# Reshaping an antibody Fv against a Streptomyces carbohydrate-binding protein

The starting design was a 227-residue antibody Fv set against a carbohydrate-binding protein, or possibly one domain of it, from an unclassified Streptomyces.

Target sequence: MTRAENFDDYGAISLVDESKASGTAVSATADGAWLKFTDARLITGASTVTARLAGAAGTLQVRPGSPTGRLLGTAHFDGTSSPYSYDTVTAPLTGAAKGVRNVCLVLSKGLRLSTFNLGPVSGG

Starting design: VH: QVQLQQSGAELMKPGASVKISCKATGYTYTDDYAEWVKQRPGHGLEWIGEIEPSEGETNYNEKFKGKATFTADTSSNTAYMQLSSLTSEDSAVYYCARRIFTREIPGFYWGQGTSVTVSS VL: DIKMTQSPSSMYASLGERVTITCKASQDILNFLSWFQQKPGKSPKTLIYRATSLGDGVPSRFSGSGSGQDYSLTISSLEYEDMGIYYCLQFLESPYTFGSGTKLEIK

Predicted starting complex, target first:
Amino acid sequence: MTRAENFDDYGAISLVDESKASGTAVSATADGAWLKFTDARLITGASTVTARLAGAAGTLQVRPGSPTGRLLGTAHFDGTSSPYSYDTVTAPLTGAAKGVRNVCLVLSKGLRLSTFNLGPVSGG
Amino acid sequence: QVQLQQSGAELMKPGASVKISCKATGYTYTDDYAEWVKQRPGHGLEWIGEIEPSEGETNYNEKFKGKATFTADTSSNTAYMQLSSLTSEDSAVYYCARRIFTREIPGFYWGQGTSVTVSS
Amino acid sequence: DIKMTQSPSSMYASLGERVTITCKASQDILNFLSWFQQKPGKSPKTLIYRATSLGDGVPSRFSGSGSGQDYSLTISSLEYEDMGIYYCLQFLESPYTFGSGTKLEIK
Repeated sequence: MTRAENFDDYGAISLVDESKASGTAVSATADGAWLKFTDARLITGASTVTARLAGAAGTLQVRPGSPTGRLLGTAHFDGTSSPYSYDTVTAPLTGAAKGVRNVCLVLSKGLRLSTFNLGPVSGG
Repeated sequence: QVQLQQSGAELMKPGASVKISCKATGYTYTDDYAEWVKQRPGHGLEWIGEIEPSEGETNYNEKFKGKATFTADTSSNTAYMQLSSLTSEDSAVYYCARRIFTREIPGFYWGQGTSVTVSS
Repeated sequence: DIKMTQSPSSMYASLGERVTITCKASQDILNFLSWFQQKPGKSPKTLIYRATSLGDGVPSRFSGSGSGQDYSLTISSLEYEDMGIYYCLQFLESPYTFGSGTKLEIK
């Protein structure tokens, strides 16, 4: 489980309140907004992405190396009625090449992302 | 001041192979891709494929599989494209480009082009 | 493959005129579209990166707009040095594909 605001680099992202009371989430301010995470453990052995999303309907793509790296998979989000209402979506991933050190998430405009997980299957 | 310098023009015989280089300077190497593009008169621009230089991941346009082979040397920040079994259809200007995703120097940066002429 | 439909294929315009060139993608490309200018005998030059970001050293009379499948390049006031061929490129999905080009000529 990775917090979305713990990115190492980004484009077209704003930090927003996760809830009215507490927490932080990231909001995509344009199509093609992106987050980069340099922890190789995130992408190693990953066959799924699970994302906790709010806001506008859209997509979250997982790509190795850079925001335009080979597409590993796409999570489709139907949207929620408010920016504080979250649903969890899951999508399959093809495997990244060995030695990939970074993972990038590419978001459509209006998505709010609080957390995500890349894995085969987490134990819980 | 990202700059890409390609190797010089090549005059080749049919059936030969040629290797074109593309050296990047003006930035610290990152996880980006070297793009290769073909331009023939009257044919516009055509994407050949790409390589991620640090890990060697390649992605080829299916049309150019078997024709083009990409390699890279991270110590010199240089990408290479080899064209094999040359025919007159391979006569073109070949461009390299780098697309960079960082906060500091994002963009698409082009080399000056390498002319390859294959005698008929 | 994502098809890029670029319009017009050629045009004449006068100095100082506002010029608009369009590209339509066959599917949503999430602003992964760039605009390039190529002058005769020269390599392409990046004008716009990722739909709206102005390239390094590019004059502010150039701008990019659009989203989804529909993208535009605008020159607010045409100058003589803007003559050339303009291309779009989608780089979301392999194979990356260029528009067919727009030849811009000055009256």

Every structure and binding outcome here was computed, not measured. Residues are numbered sequentially along each chain, without an antibody numbering scheme.

The Fv sat over the target loop running from Gly65 to Leu71. Heavy-chain Phe101 and light-chain Phe32 both lay against target Pro67 and Thr68, and heavy-chain Arg99 hydrogen-bonded to that threonine. On the surrounding strands, heavy-chain Arg103 paired with target Asp9, and heavy-chain Asp31 hydrogen-bonded to target Asn102. Each new design was made from the best so far, called the template, and compared with it.

## 1. Heavy-chain Asp31Val + Glu55Gln

Asp31 in CDR-H1 touched target Gly65 as well as Asn102, while Glu55 in CDR-H2 rested on target Val100. The predicted change in binding was a large decrease, and the starting design stayed.

The variant could not be placed reliably. Valine's side chain cannot hydrogen-bond to target Asn102, which may have mattered, but the two swaps were not separated.

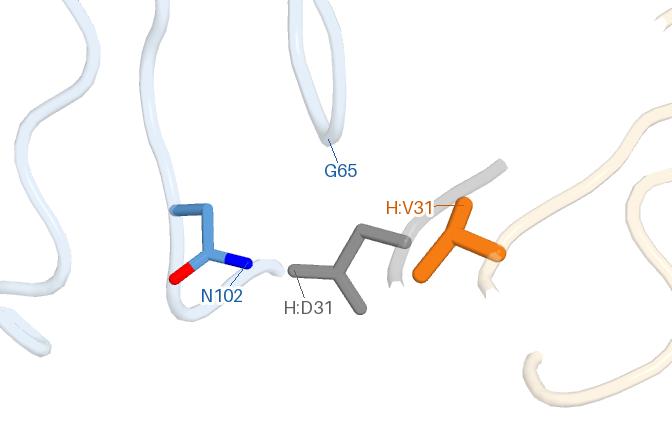
Heavy-chain Asp31Val, with the old side chain in gray, the new one in orange, and target Gly65 and Asn102 in blue. In every panel, a dashed line is a polar contact in that particular model; the text goes by what most predictions agree on, which may be fewer bonds.

## 2. Heavy-chain Phe101Asp + Arg103Lys

In CDR-H3, Phe101 covered target Trp34, Pro67 and Thr68, and Arg103 lay against target Asp9 and Tyr10. The design was predicted to lose affinity relative to the template and was dropped.

Lys103 kept the salt bridge to target Asp9, bonded to the Tyr10 backbone and touched Trp34, but the binder's Asp101 reached only target Thr68. Putting a small acid on a largely nonpolar patch seemed the likelier cost.

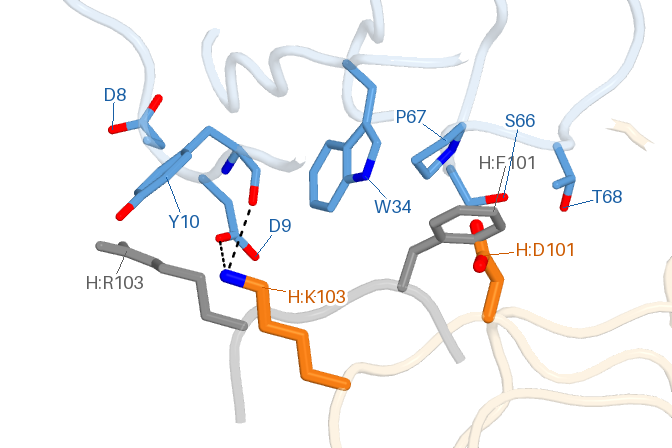
Heavy-chain Phe101Asp + Arg103Lys near target Asp9, Tyr10, Trp34, Pro67 and Thr68.

## 3. Heavy-chain Tyr29Ser + Thr102Ser

Neither Tyr29 in CDR-H1 nor Thr102 in CDR-H3 had a persistent contact with the target. The modelled interface came out better, and this design became the template.

Ser29 still made no lasting contact, and Ser102 only grazed target Asp9 and Trp34. The contacts did not explain the gain, although smaller side chains might have let the loops settle more easily.

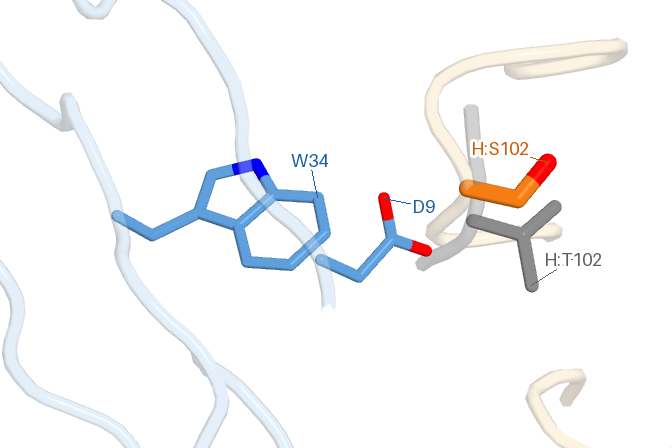
Heavy-chain Thr102Ser beside target Asp9 and Trp34.

## 4. Heavy-chain Glu55Ser + Phe101Asp

Glu55 now leaned on target Arg101, while the binder's Phe101 still covered target Trp34, Pro67 and Thr68. Computed binding decreased, so neither swap was kept.

Ser55 hydrogen-bonded to target Arg101. Asp101 bonded to target Ser66 and Thr68 and stayed against Pro67, but missed Trp34. Both designs carrying this aspartate had lost ground, suggesting that new hydrogen bonds were a poor exchange for the ring, though it was never swapped alone.

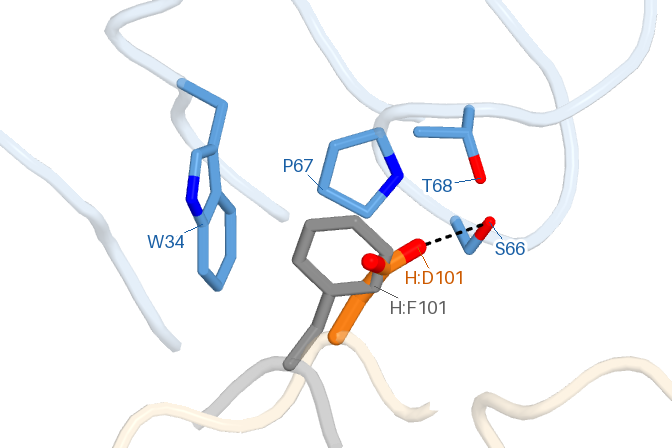
Heavy-chain Phe101Asp with target Trp34, Ser66, Pro67 and Thr68.

## 5. Heavy-chain Tyr33Phe + light-chain Glu93Tyr

In the template, Tyr33 in CDR-H1 touched target Ser66, and Glu93 in CDR-L3 formed a salt bridge with target Arg63. A gain in affinity was predicted, and both swaps were carried forward.

Phe33 kept the same contact. Tyr93 gave up the salt bridge, hydrogen-bonded to target Gln61 and lay against Leu71, while heavy-chain Phe101 slipped off target Thr68. A ring with a polar tip plausibly suited that mixed surface of leucine and glutamine, but this design alone could not assign the credit.

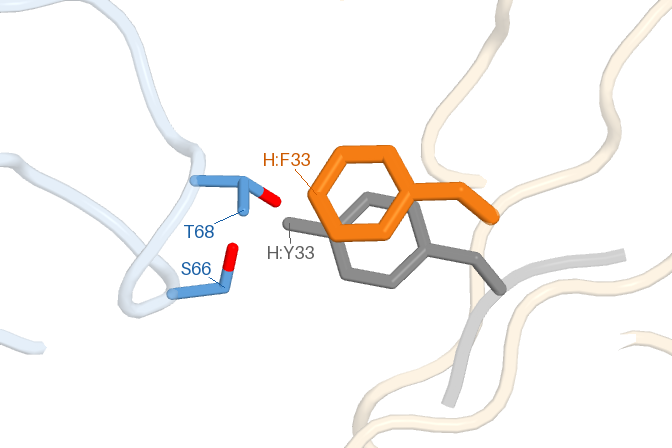
Heavy-chain Tyr33Phe near target Ser66 and Thr68.

## 6. Heavy-chain Arg99Lys

Arg99, at the start of CDR-H3, pressed against target Thr68 and hydrogen-bonded to it. The predicted interface was far better with lysine, which joined the template.

Lys99 made the same contacts, and the differences lay elsewhere in the heavy chain. Asp31 regained its bond to target Asn102, Phe33 met target Gly69, and Phe101 returned to target Thr68, although Glu55 lost a salt bridge to target Arg101. Lysine's slimmer tip probably let the neighboring loops seat more closely.

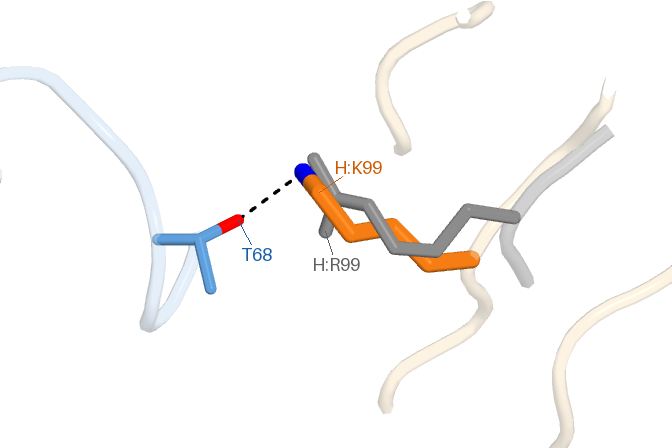
Heavy-chain Arg99Lys beside target Thr68.

## 7. Heavy-chain Ser102Pro + Arg103Asn

Ser102 brushed target Asp9 and Trp34. Arg103 bonded to the backbone of target Asp8, paired with Asp9 and lay on Tyr10. Predicted binding fell sharply, and the template stood.

No dependable pose emerged. Proline may have distorted CDR-H3, and asparagine lacks arginine's reach and charge, so either swap could have contributed.

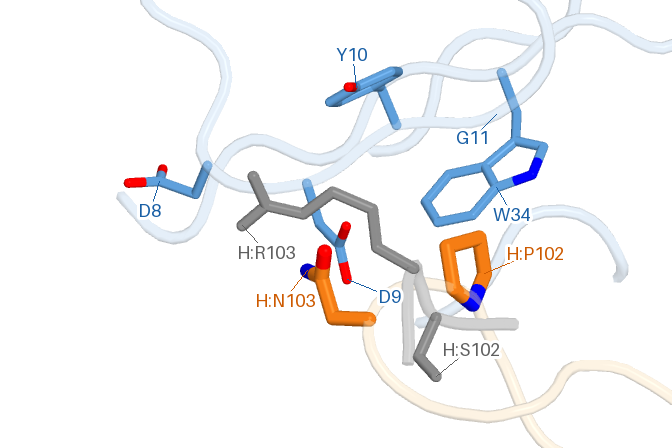
Heavy-chain Ser102Pro + Arg103Asn, laid onto the template's pose, with target Asp8, Asp9, Tyr10 and Trp34.

## 8. Heavy-chain Glu50Met + light-chain Leu92Phe

Glu50 in CDR-H2 only skimmed target Thr68, and Leu92 in CDR-L3 bonded through its backbone to target Arg63. The pair brought a large loss in predicted affinity and was discarded.

Both contacts survived. In the light chain, Phe92 also touched target Gln61 and Leu30 gained packing against target Gly32, but Tyr93 lost its hydrogen bond to target Gln61. The new ring may have crowded out that bond, though the methionine could not be cleared of blame.

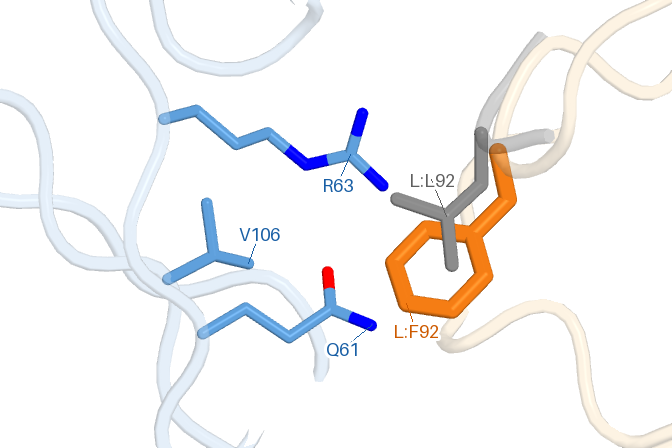
Light-chain Leu92Phe with target Gln61, Arg63 and Val106.

## 9. Heavy-chain Glu57Gln + light-chain Leu92Glu

Glu57 in CDR-H2 formed a salt bridge with target Arg101, and Leu92 had its backbone bond to target Arg63. The modelled interface was far worse than the template's, so both swaps were left behind.

Glu92 paired with target Arg63 and bonded to Gln61, which again lost its bond to light-chain Tyr93. Gln57 lost the salt bridge and merely grazed target Arg70. The new polar contacts apparently failed to repay those given up.

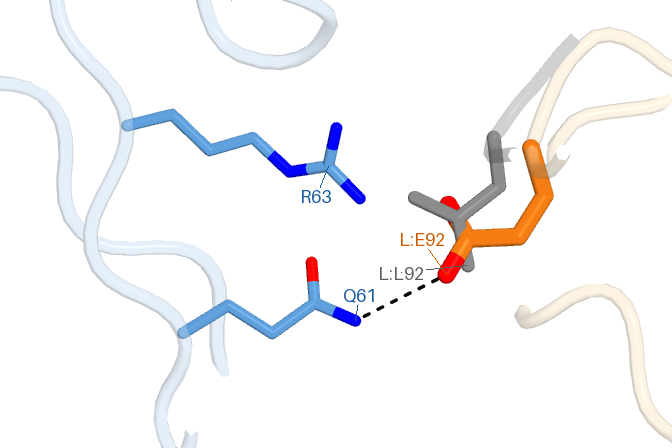
Light-chain Leu92Glu with target Gln61 and Arg63.

## 10. Heavy-chain Arg103Gln + light-chain Asp28Thr

Arg103 engaged target Asp8, Asp9 and Tyr10, while Asp28 in CDR-L1 sat near the like charge of target Asp31. Computed binding was essentially unchanged, and the template was retained.

Gln103 lost the salt bridge but lay on target Tyr10 and bonded to its backbone. Thr28 had no steady partner. Either the salt bridge was dispensable, or relief of the repulsion offset its loss.

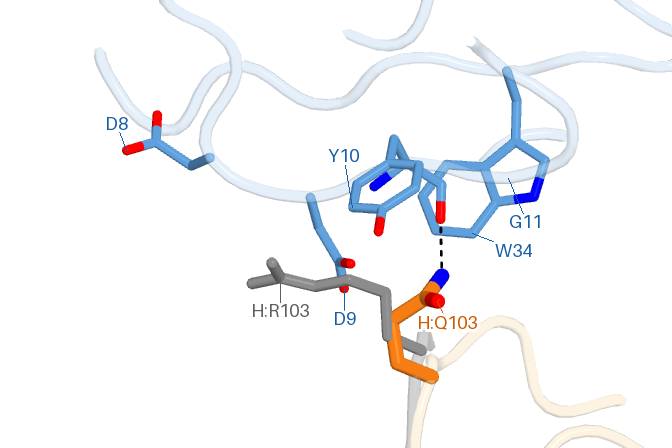
Heavy-chain Arg103Gln near target Asp8, Asp9, Tyr10 and Trp34.

## 11. Heavy-chain Glu50Asp + light-chain Arg50Asn

Heavy-chain Glu50 just reached target Thr68, and light-chain Arg50 in CDR-L2 bonded to the backbone of target Gly32. Predicted affinity was about level with the template, which stayed.

Neither new residue held a contact, though the backbone of heavy-chain Thr58 gained a bond to target Arg70. The lost contacts were probably minor or compensated.

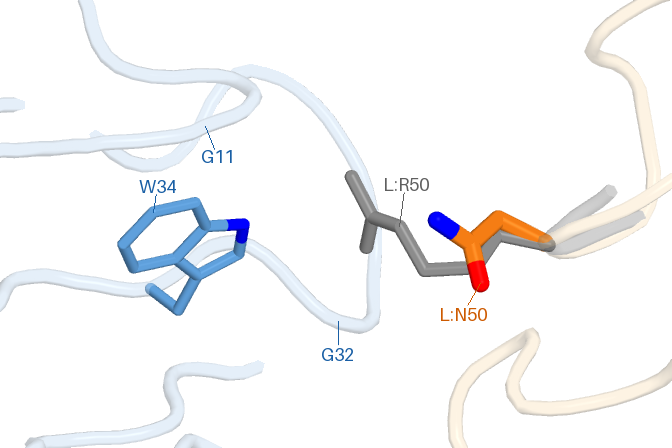
Light-chain Arg50Asn with target Gly11, Gly32 and Trp34.

## 12. Heavy-chain Phe101Asn + light-chain Leu30Lys

Phe101 covered target Trp34, Pro67 and Thr68. Leu30 in CDR-L1 touched target Asp31 and Ser108 and shared a backbone-to-backbone bond with Gly32. The computed interface was much poorer, and the design was set aside.

There was no trustworthy pose to inspect. Two hydrophobic contact residues had turned polar at once, which presumably weakened packing in both chains.

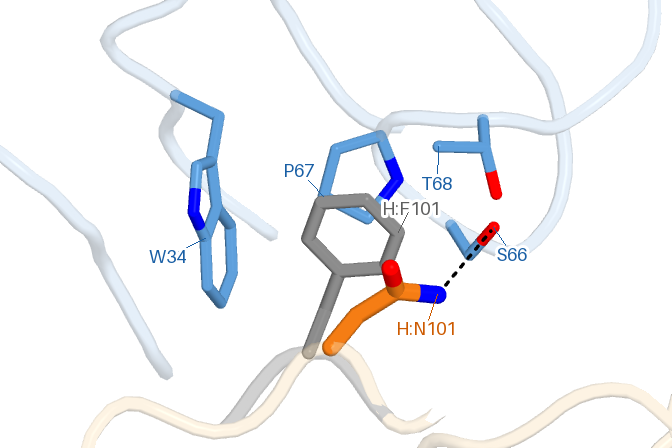
Heavy-chain Phe101Asn with target Trp34, Ser66, Pro67 and Thr68.

## 13. Heavy-chain Phe33Tyr

This swap restored the original tyrosine where Phe33 rested on target Gly69. No real change in binding was predicted, and phenylalanine stayed.

Tyr33 touched target Ser66 as well as Gly69. The hydroxyl seemed unimportant, pointing to light-chain Glu93Tyr as the useful swap in design 5, although the template had since acquired heavy-chain Lys99.

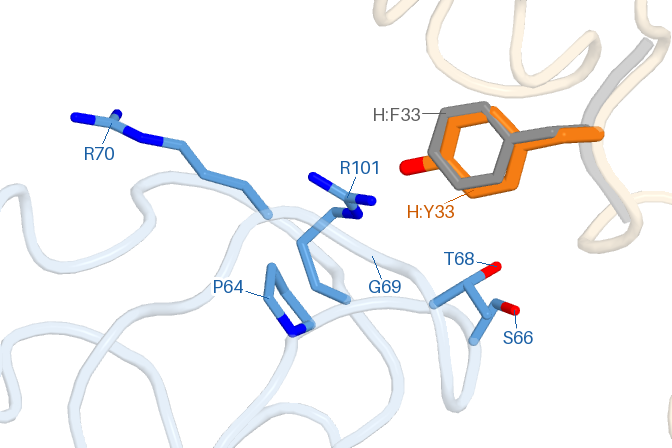
Heavy-chain Phe33Tyr among target Ser66, Thr68, Gly69 and Arg70.

## 14. Heavy-chain Glu55Trp

Glu55 lay against target Arg101. With tryptophan, expected affinity roughly matched the template's, and the swap was not adopted.

Trp55 spread across target Gly99, Val100 and Arg101, and heavy-chain Arg103 added a backbone bond to target Asp9. More contact brought no evident benefit, perhaps because this patch was too exposed to bury the ring.

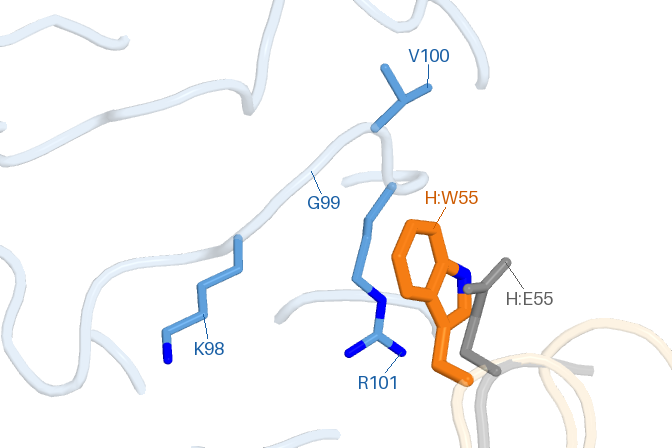
Heavy-chain Glu55Trp with target Lys98, Gly99, Val100 and Arg101.

## 15. Light-chain Phe32Lys + Tyr96Phe

Phe32 in CDR-L1 nestled among target Gly32, Pro67, Thr68 and Val106, while Tyr96 in CDR-L3 grazed target Thr68. The predicted interface was far worse, and the template was kept.

The variant found no convincing placement. A charge in that mostly nonpolar site was the obvious suspect, though the missing tyrosine hydroxyl could also have mattered.

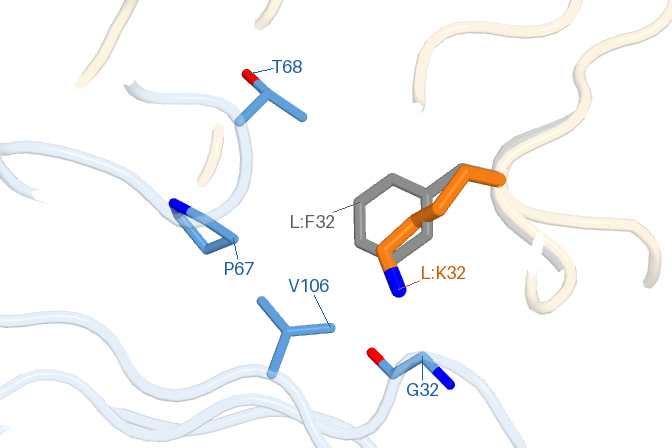
Light-chain Phe32Lys, laid onto the template's pose, with target Gly32, Pro67, Thr68 and Val106.

## 16. Light-chain Phe32Asn

Here Phe32, seated against target Gly32, Pro67, Thr68 and Val106, was swapped alone. Predicted binding decreased, and the swap was rejected.

Asn32 only brushed target Gly32 and Thr68, leaving Pro67 and Val106 out of reach. Together with the lysine design, this suggested that the site needed nonpolar bulk.

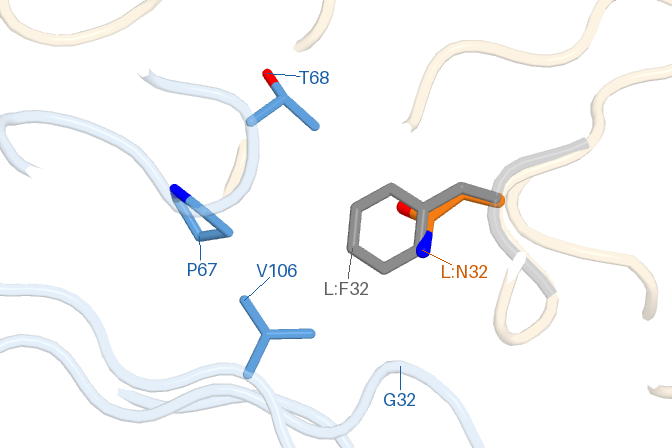
Light-chain Phe32Asn with target Gly32, Pro67, Thr68 and Val106.

## The final design and what the target wants

The best was design 6, carrying heavy-chain Tyr29Ser + Tyr33Phe + Arg99Lys + Thr102Ser and light-chain Glu93Tyr. Its interface was confidently modelled, and it was predicted to bind far better than the start.

Final design: VH: QVQLQQSGAELMKPGASVKISCKATGYTSTDDFAEWVKQRPGHGLEWIGEIEPSEGETNYNEKFKGKATFTADTSSNTAYMQLSSLTSEDSAVYYCARKIFSREIPGFYWGQGTSVTVSS VL: DIKMTQSPSSMYASLGERVTITCKASQDILNFLSWFQQKPGKSPKTLIYRATSLGDGVPSRFSGSGSGQDYSLTISSLEYEDMGIYYCLQFLYSPYTFGSGTKLEIK

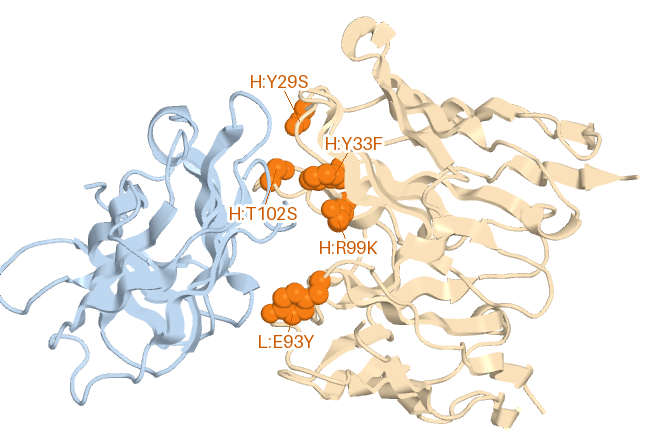
The final complex, with the target in pale blue, the binder in pale orange, and side chains that differ from the start as orange spheres.

The predictions favored a close grip on target Pro67 and Thr68, with aromatic rings at heavy-chain 101 and light-chain 32, and lysine over arginine at heavy-chain 99. Around that core, they favored light-chain Tyr93 bonded to target Gln61, leucines at light-chain 30 and 92, and acids at heavy-chain 31 and 57, which in the final model paired with target Lys36 and Arg101, respectively. These outer preferences came from paired swaps and were less certain, as were the serines at heavy-chain 29 and 102 and a long polar side chain at heavy-chain 103.

Heavy-chain 33 accepted phenylalanine or tyrosine, and heavy-chain 55 accepted tryptophan. The predictions argued against polar or charged replacements for the two central rings and, more tentatively, against proline at heavy-chain 102 or new contacts that cost light-chain Tyr93 its hydrogen bond.